# Reading a minibinder interface on a ParB/Sulfiredoxin domain-containing protein

The surface this binder covers on its target, a ParB/Sulfiredoxin domain-containing protein, combines a long helix bearing aromatic, acidic and glutamine side chains with neighboring loops rich in acidic residues. The 92-residue minibinder lays its second helix along the target helix, while its strands and C-terminal loop reach the surrounding surface.

Target sequence: MTKTFMMKLSKLQPSQLYISSEKLAEVMKTFDSANPEIIEPIPIKQLGNELIFVDGHTRAFAAFLHNFSEVPVYWEDEELDWDAYEICVAWCKKERIHTIADLKNKVVSQKDYEILWYRRCEEMQQNLAKRQQKEGNMTNHKNFDCTEQL

Starting binder sequence: SEEVDIDMDDADSEASLRRVLQRIVRAARQIARRRGNAPIRFRFRFRFRGRRIRVRLRGRRVLDEETAQRLVRMFAAMALRGDGTLFGPWDD

Co-folded model of the target and the binder:
């Protein structure tokens, strides 16, 4: 079992632009207003000089709404899709989202969350895949053309 | 919440990759429907071109068809880039 510890919410950089109101309501059904230690621990990781959320924005936002200053966290041990996570963090910073509290105006319906966040993430992943294929195709076409021309 | 670990067939082509991901999303929807939208975490495992792929899904709610197909397209794009673990955008 990965070691868990308490971390100030103010030290964690979001990697997600929106919170689903339906997911938030479901998470809040399980909150004890006096005891943040029972929150399912939130995975974090280092990105440059910052600590970022890997997952758990809804739980962290629920903790913020319950006036908890700290949440239980653990170090994510899986290697992240860093190209995608760097883009997601950059999106947050561009909209001046530096802590979970800054998502207070980003709570949307589940239907809107699927459009505003899921669709956005799909488009990002499609663009990353096209970039990688374009780079590989250029290399392959160059080598292939040279071979064919004797 | 309950965890469900499922091993899937391996895939070598883009077509077979999409078929495996379709089966994953369908299985998650069927389990969520049976459990009455109780929170269940799914971990689907397979190999794509020799790489281990893990898909982590939550069965918190039944996905409509449009959202399910968006997830399949997103996961296919992620797996084609060669990344190992597919984290969905369903964050809790």
């Amino acid at each position: 079992m990965t070691k868990t510890f308490m971390m100030k919410l103010s030290k964690l950089q979001p990697s997600q632009l929106y919170i689903s109101s339906e997911k938030l309501a479901e998470v809040m059904k399980t909150f004890d207003s006096a005891n943040p230690e029972i929150i399912e621990p939130i995975p974090i990781k280092q990105l440059g000089n910052e600590l970022i959320f890997v997952d758990g924005h809804t739980r962290a936002f629920a903790a913020f709404l319950h006036n908890f200053s700290e949440v239980p966290v653990y170090w994510e041990d899986e290697e992240l899709d860093w190209d995608a996570y760097e883009i997601c963090v950059a999106w947050c910073k561009k909209e001046r989202i530096h802590t979970i509290a800054d998502l207070k105006n980003k709570v949307v319906s589940q239907k809107d969350y699927e459009i505003l966040w899921y669709r956005r993430c799909e488009e990002m992943q499609q663009n990353l895949a096209k970039r990688q294929q374009k780079e590989g195709n250029m290399t392959n076409h160059k080598n292939f053309d040279c071979t064919e021309q004797l | 919440s309950e965890e469900v670990d499922i091993d899937m067939d391996d895939a070598d082509s883009e077509a077979s990759l999409r078929r495996v991901l379709q089966r994953i999303v369908r299985a998650a929807r069927q389990i969520a429907r049976r459990r009455g939208n109780a929170p269940i975490r799914f971990r689907f495992r397979f190999r794509f071109r020799g790489r281990r792929i893990r898909v982590r899904l939550r069965g918190r709610r039944v996905l409509d068809e449009e959202t399910a197909q968006r997830l399949v397209r997103m996961f296919a794009a992620m797996a084609l880039r060669g990344d190992g673990t597919l984290f969905g955008p369903w964050d809790d």

Every structure here is a model, so read each effect on binding as computed rather than measured. Each step makes one replacement in the parent sequence, meaning the best binder so far, and is compared with it.

## Step 1: Arg70His

Binder Arg70, in the second helix, lies against target Tyr118 and Arg119 and forms a salt bridge with Glu122. With histidine here, the design underperforms in silico. The ring keeps the Tyr118 and Arg119 contacts but offers Glu122 only a hydrogen bond, and the binder shifts. Losing the charge pair probably costs more than is saved by easing repulsion from Arg119.

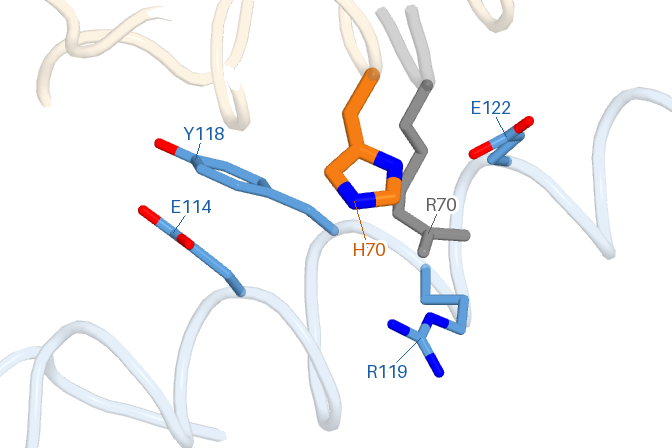
Arg70His beside target Tyr118, Arg119 and Glu122, with the old side chain gray, the new one orange and target residues blue. In every panel, a dashed line is a polar contact in that particular model; the text follows the consensus of the predictions, so the two can differ.

## Step 2: Pro89Ser

Pro89, in the binder's C-terminal loop, rests on target Tyr118 and Cys121 and makes a backbone hydrogen bond to Tyr113. Serine is strongly disfavored by the calculation. The variant has no reliable placement, which suggests that proline's rigid ring holds the loop in a shape that fits the target.

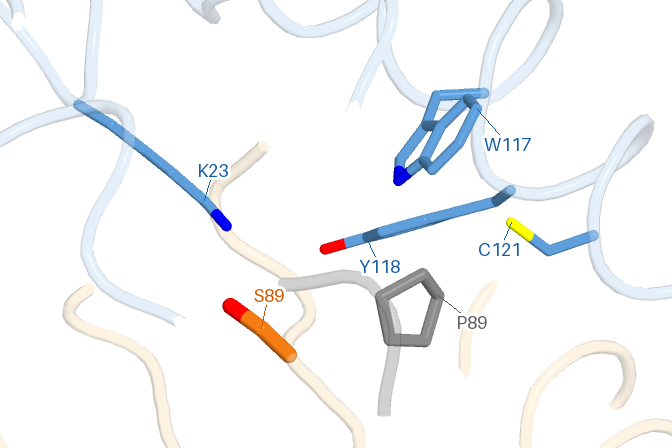
Pro89Ser laid onto the parent's pose, near target Trp117, Tyr118 and Cys121.

## Step 3: Phe87Arg

In the same loop, binder Phe87 only grazes target Leu80. The arginine variant is predicted to bind better and becomes the parent sequence. The pose adjusts, and Arg87 forms a salt bridge with target Glu76. A long cationic side chain likely suits this acidic region better than an underused aromatic ring.

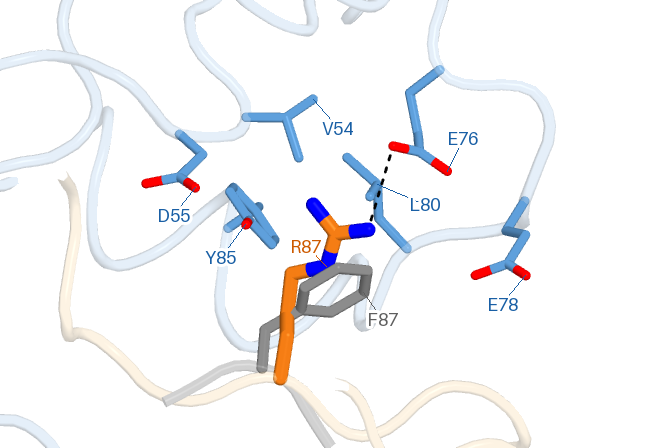
Phe87Arg among target Asp55, Glu76, Glu78 and Leu80.

## Step 4: Arg73Gly

Binder Arg73 reaches from the second helix to make a salt bridge with target Glu122. With glycine, the modelled interface deteriorates sharply. The position has no steady contact, the binder moves, and its Asp92 loses a main-chain hydrogen bond with target Arg59. Glycine's flexibility may destabilize the helix, which could matter more than the lost salt bridge.

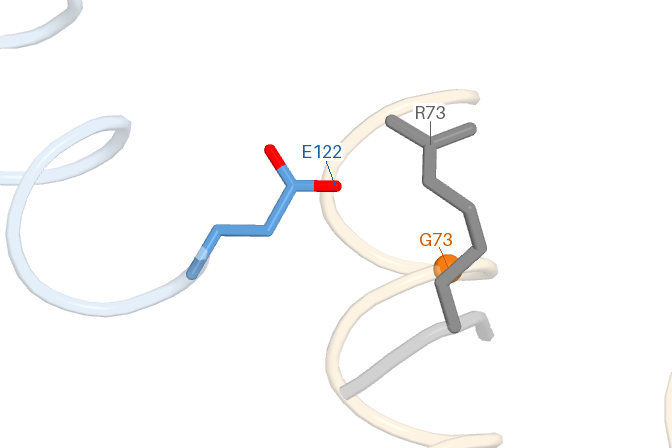
Arg73Gly next to target Glu122.

## Step 5: Asp92Ser

The binder's last residue, Asp92, is held to target Arg59 by backbone hydrogen bonds. Serine is computed to be unfavorable. The tail relocates to bond with target Gln16, His57 and Thr58, while binder Arg58 loses its salt bridge to target Glu40. Although other contacts form, an acidic end residue may support a better overall arrangement.

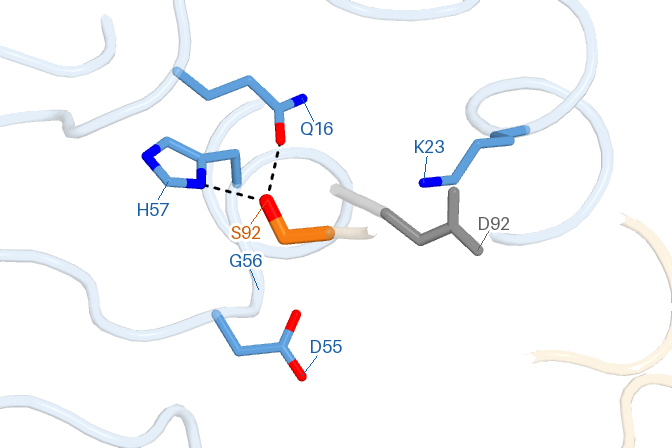
Asp92Ser, with the old binder laid onto the new pose, near target Gln16, Asp55 and His57.

## Step 6: Arg81Thr

Binder Arg81, late in the second helix, forms salt bridges with target Asp81 and Asp83. It also hydrogen-bonds to target Gln125 and lies along Leu128, Ala129 and Gln132. The threonine variant is predicted to bind far worse, and no dependable pose emerges. Short, uncharged and branched near the backbone, threonine probably cannot span these partners.

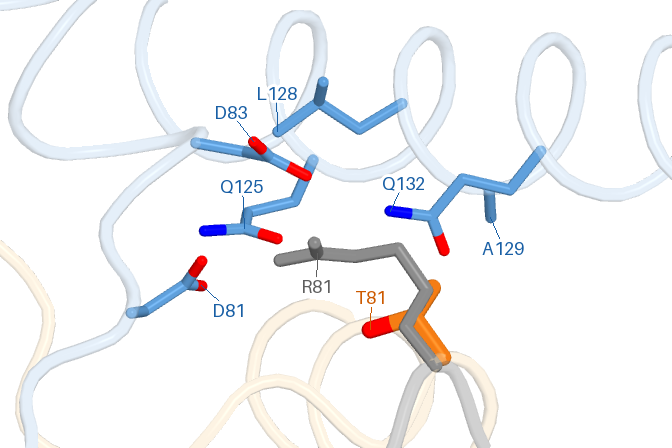
Arg81Thr with target Asp81, Asp83, Gln125 and Leu128.

## Step 7: Arg70Glu

This replacement reverses the charge of binder Arg70, which touches target Tyr118 and Arg119 and pairs with Glu122. The design underperforms badly in silico. Its position on the target is uncertain, but repulsion from Glu122 is a plausible cause. Together with the histidine result, this points to a preference for positive charge.

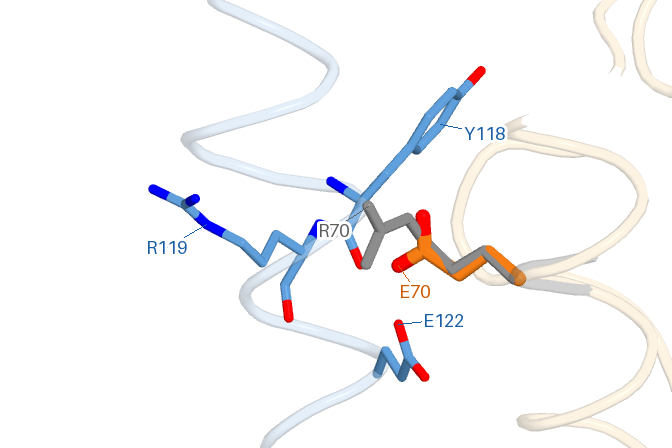
Arg70Glu laid onto the parent's pose, beside target Tyr118, Arg119 and Glu122.

## Step 8: Trp90Leu

Trp90, in the binder's C-terminal loop, sits against target Tyr118. Leucine leaves predicted binding about the same, so the parent sequence stays. It still meets Tyr118, although the tail loses backbone hydrogen bonds to target Thr58 and Arg59. A smaller hydrophobic group appears sufficient.

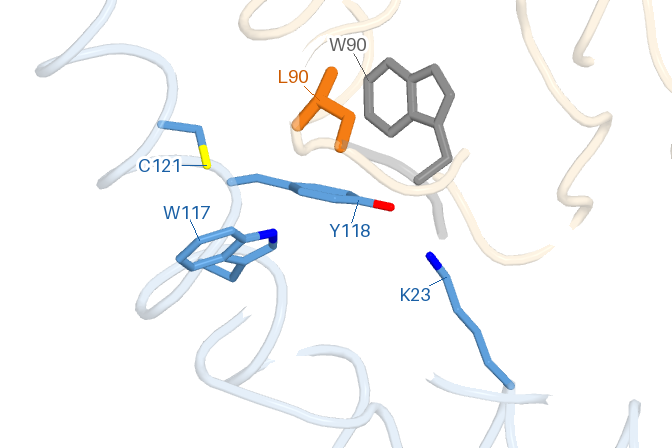
Trp90Leu near target Lys23, Trp117, Tyr118 and Cys121.

## Step 9: Asp92Glu

Binder Asp92, with its backbone bonds to target Arg59, is lengthened by one carbon. The calculation is essentially indifferent, and aspartate is retained. Those bonds survive a shift in pose, consistent with either acidic residue supporting this tail arrangement.

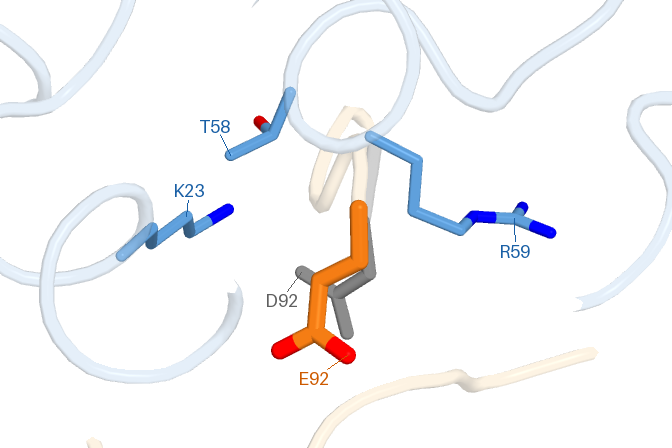
Asp92Glu beside target Lys23, Thr58 and Arg59.

## Step 10: Asp83Val

Binder Asp83, in the loop after the second helix, touches target Asp81, which is also negative. With valine the modelled interface improves, and the replacement is carried forward. Val83 keeps the contact, and in the adjusted pose binder Asp91 meets target Asp55. Relief of repulsion from target Asp81 is the likely benefit.

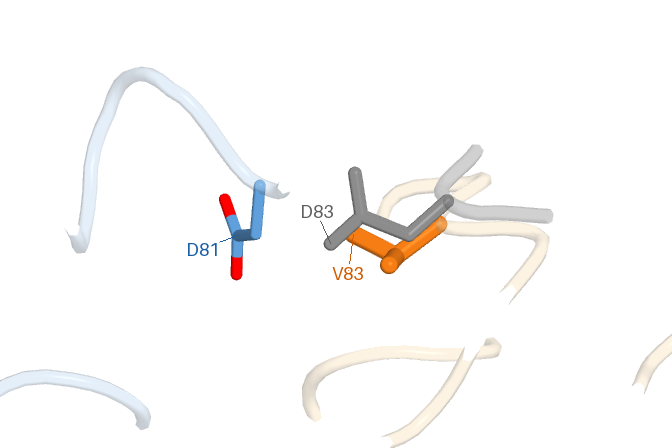
Binder Asp83Val next to target Asp81.

## Step 11: Arg81Met

Binder Arg81 still pairs with target Asp81 and Asp83, bonds to Gln125 and lines Leu128, Ala129 and Gln132. Methionine is computed to be highly unfavorable. It preserves the contacts with the last three residues but loses the salt bridges and the Gln125 bond. This implies that arginine's charged tip supplies something packing alone cannot.

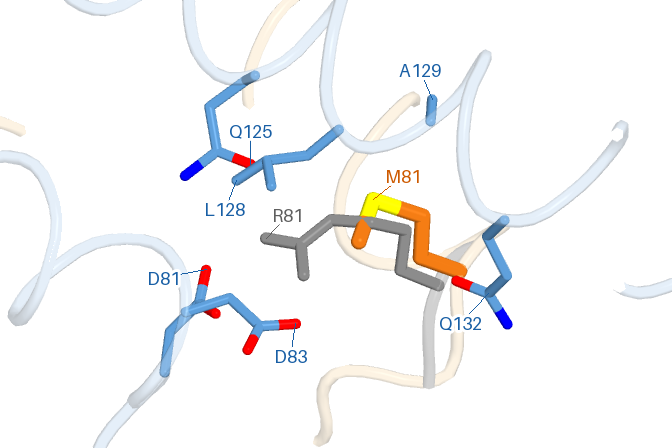
Arg81Met with target Asp81, Asp83, Gln125, Leu128 and Gln132.

## Step 12: Ala77Gln

Ala77, in the binder's second helix, touches target Gln125. The glutamine variant outperforms the parent sequence in silico and takes its place. Gln77 contacts both target Gln125 and Gln126 and hydrogen-bonds to the latter's backbone. The added polar reach probably helps, though contacts also rearrange elsewhere, including a new salt bridge from binder Arg87 to target Asp55.

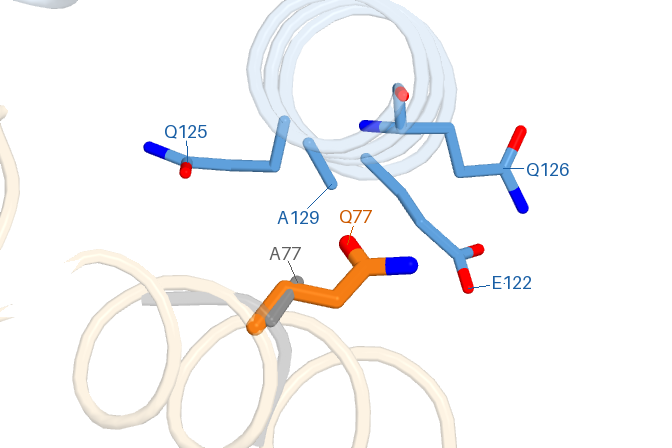
Ala77Gln near target Glu122, Gln125, Gln126 and Ala129.

## Step 13: Arg73Ala

Binder Arg73, salt-bridged to target Glu122, is trimmed to a methyl group. Predicted binding hardly changes, and arginine stays. Ala73 makes little contact with Glu122, so this salt bridge seems dispensable. Alanine favors helices where glycine does not, which may explain the contrast with step 4, although the parent sequence has also changed.

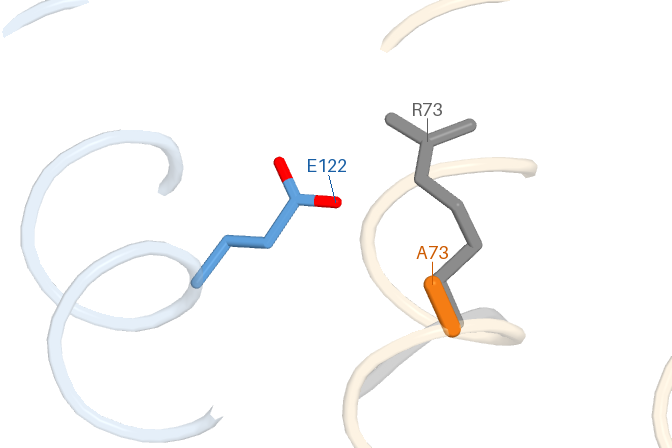
Arg73Ala beside target Glu122.

## Step 14: Leu63Arg

Leu63, in the loop before the binder's second helix, leans on target Tyr118. Arginine performs comparably in silico and is not adopted. It only brushes target Glu22. Elsewhere, salt bridges form to target Glu26 and Glu76 while the one to Asp55 disappears, so gains and losses may cancel.

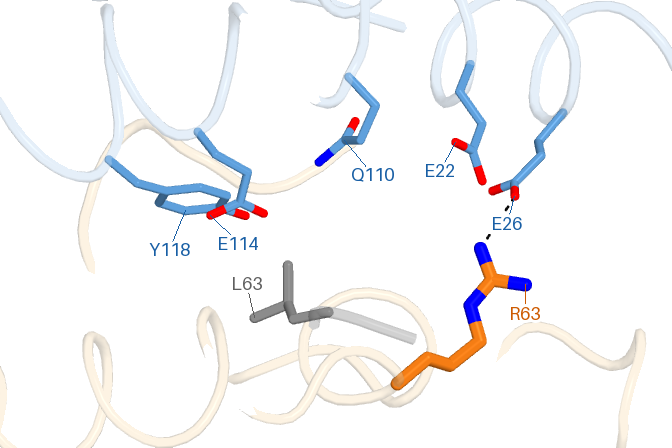
Leu63Arg among target Glu22, Glu26, Glu114 and Tyr118.

## Step 15: Arg81Val

In the current parent sequence, binder Arg81 pairs with target Asp81, bonds to Gln125 and contacts Leu128, Ala129 and Gln132. The calculation heavily disfavors valine and yields no trustworthy pose. Like threonine and methionine, valine lacks a long, positively charged side chain, the likely common cause.

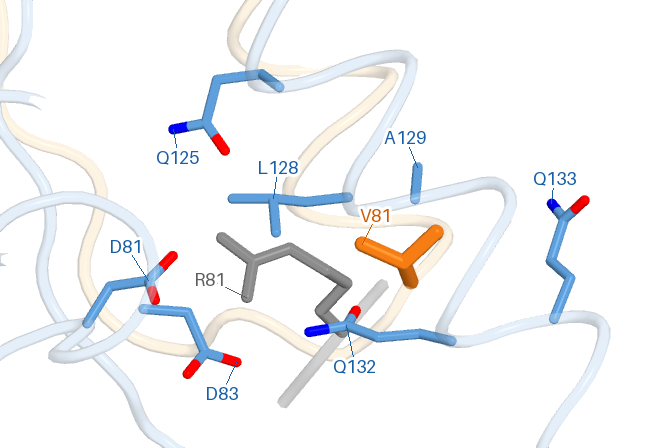
Arg81Val with target Asp81, Gln125, Leu128 and Gln132.

## Step 16: Met78Tyr

Met78, in the binder's second helix, fits against target Asp81 and Gln125. The tyrosine variant is predicted to bind much worse. It keeps only the Gln125 contact, and farther away binder Thr67 loses its hydrogen bond to target Glu114. The rigid ring may disturb the seating of the helix where flexible methionine can adapt.

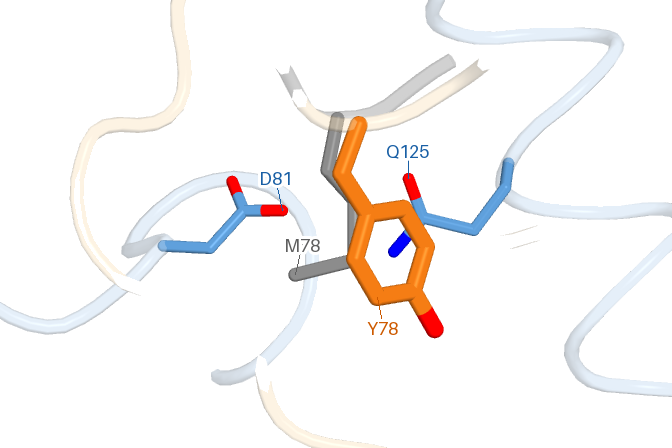
Met78Tyr beside target Asp81 and Gln125.

## Step 17: Asp64His

Binder Asp64 sits in a loop close to the like-charged target Glu114. Histidine is computed to be roughly neutral, and the parent sequence is unchanged. His64 finds no steady partner. The repulsion it removes may have been weak to begin with.

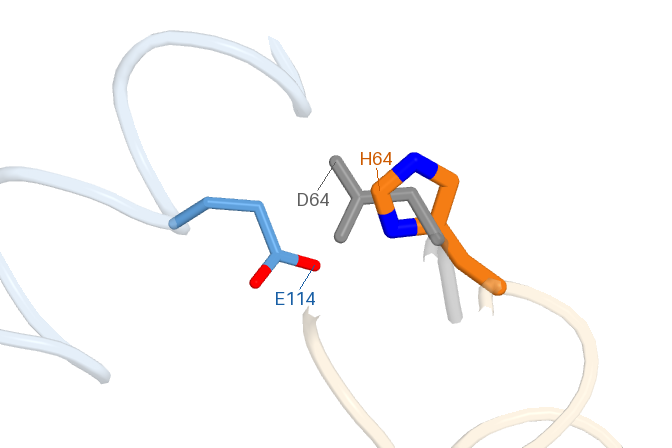
Asp64His near target Glu114.

## Step 18: Arg41His

Arg41, on the binder's second strand, forms a salt bridge with target Glu40. With histidine the modelled interface holds about level, and arginine is kept. His41 rests against Glu40 and hydrogen-bonds to it, apparently an adequate substitute.

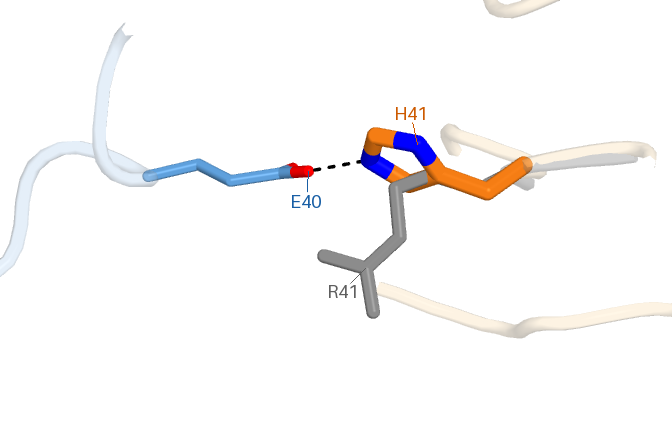
Arg41His next to target Glu40.

## The best design

The best design carries Ala77Gln/Asp83Val/Phe87Arg. It is predicted to bind far better than the start, and its interface is modelled with confidence.

Final binder sequence: SEEVDIDMDDADSEASLRRVLQRIVRAARQIARRRGNAPIRFRFRFRFRGRRIRVRLRGRRVLDEETAQRLVRMFAQMALRGVGTLRGPWDD

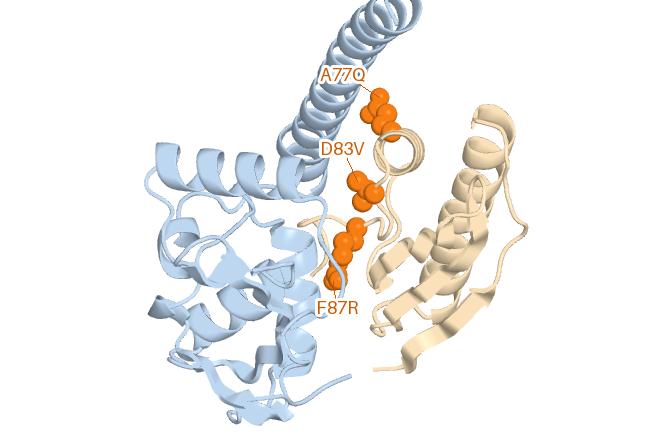
The final complex, with the target pale blue, the binder pale orange and the Ala77Gln/Asp83Val/Phe87Arg side chains as orange spheres.

## What this target wants from a binder

The predictions favor a binder helix anchored by Arg70 at target Glu122 and by Arg81 at target Asp81 and Gln125. Between these anchors, they prefer glutamine at binder position 77, reaching target Gln126, and flexible methionine at 78. In the binder's following loop, they favor uncharged valine at 83, arginine at 87 facing target Glu76 and Asp55, proline at 89 and an acidic residue at 92.

Other binder positions look more forgiving, with histidine tolerated at 41 or 64, arginine at 63, alanine at 73 and leucine at 90. The calculations argue against removing the positive charge at 70 or 81, placing glycine at 73 within the helix, putting bulky tyrosine at 78, or using serine at 89 or 92.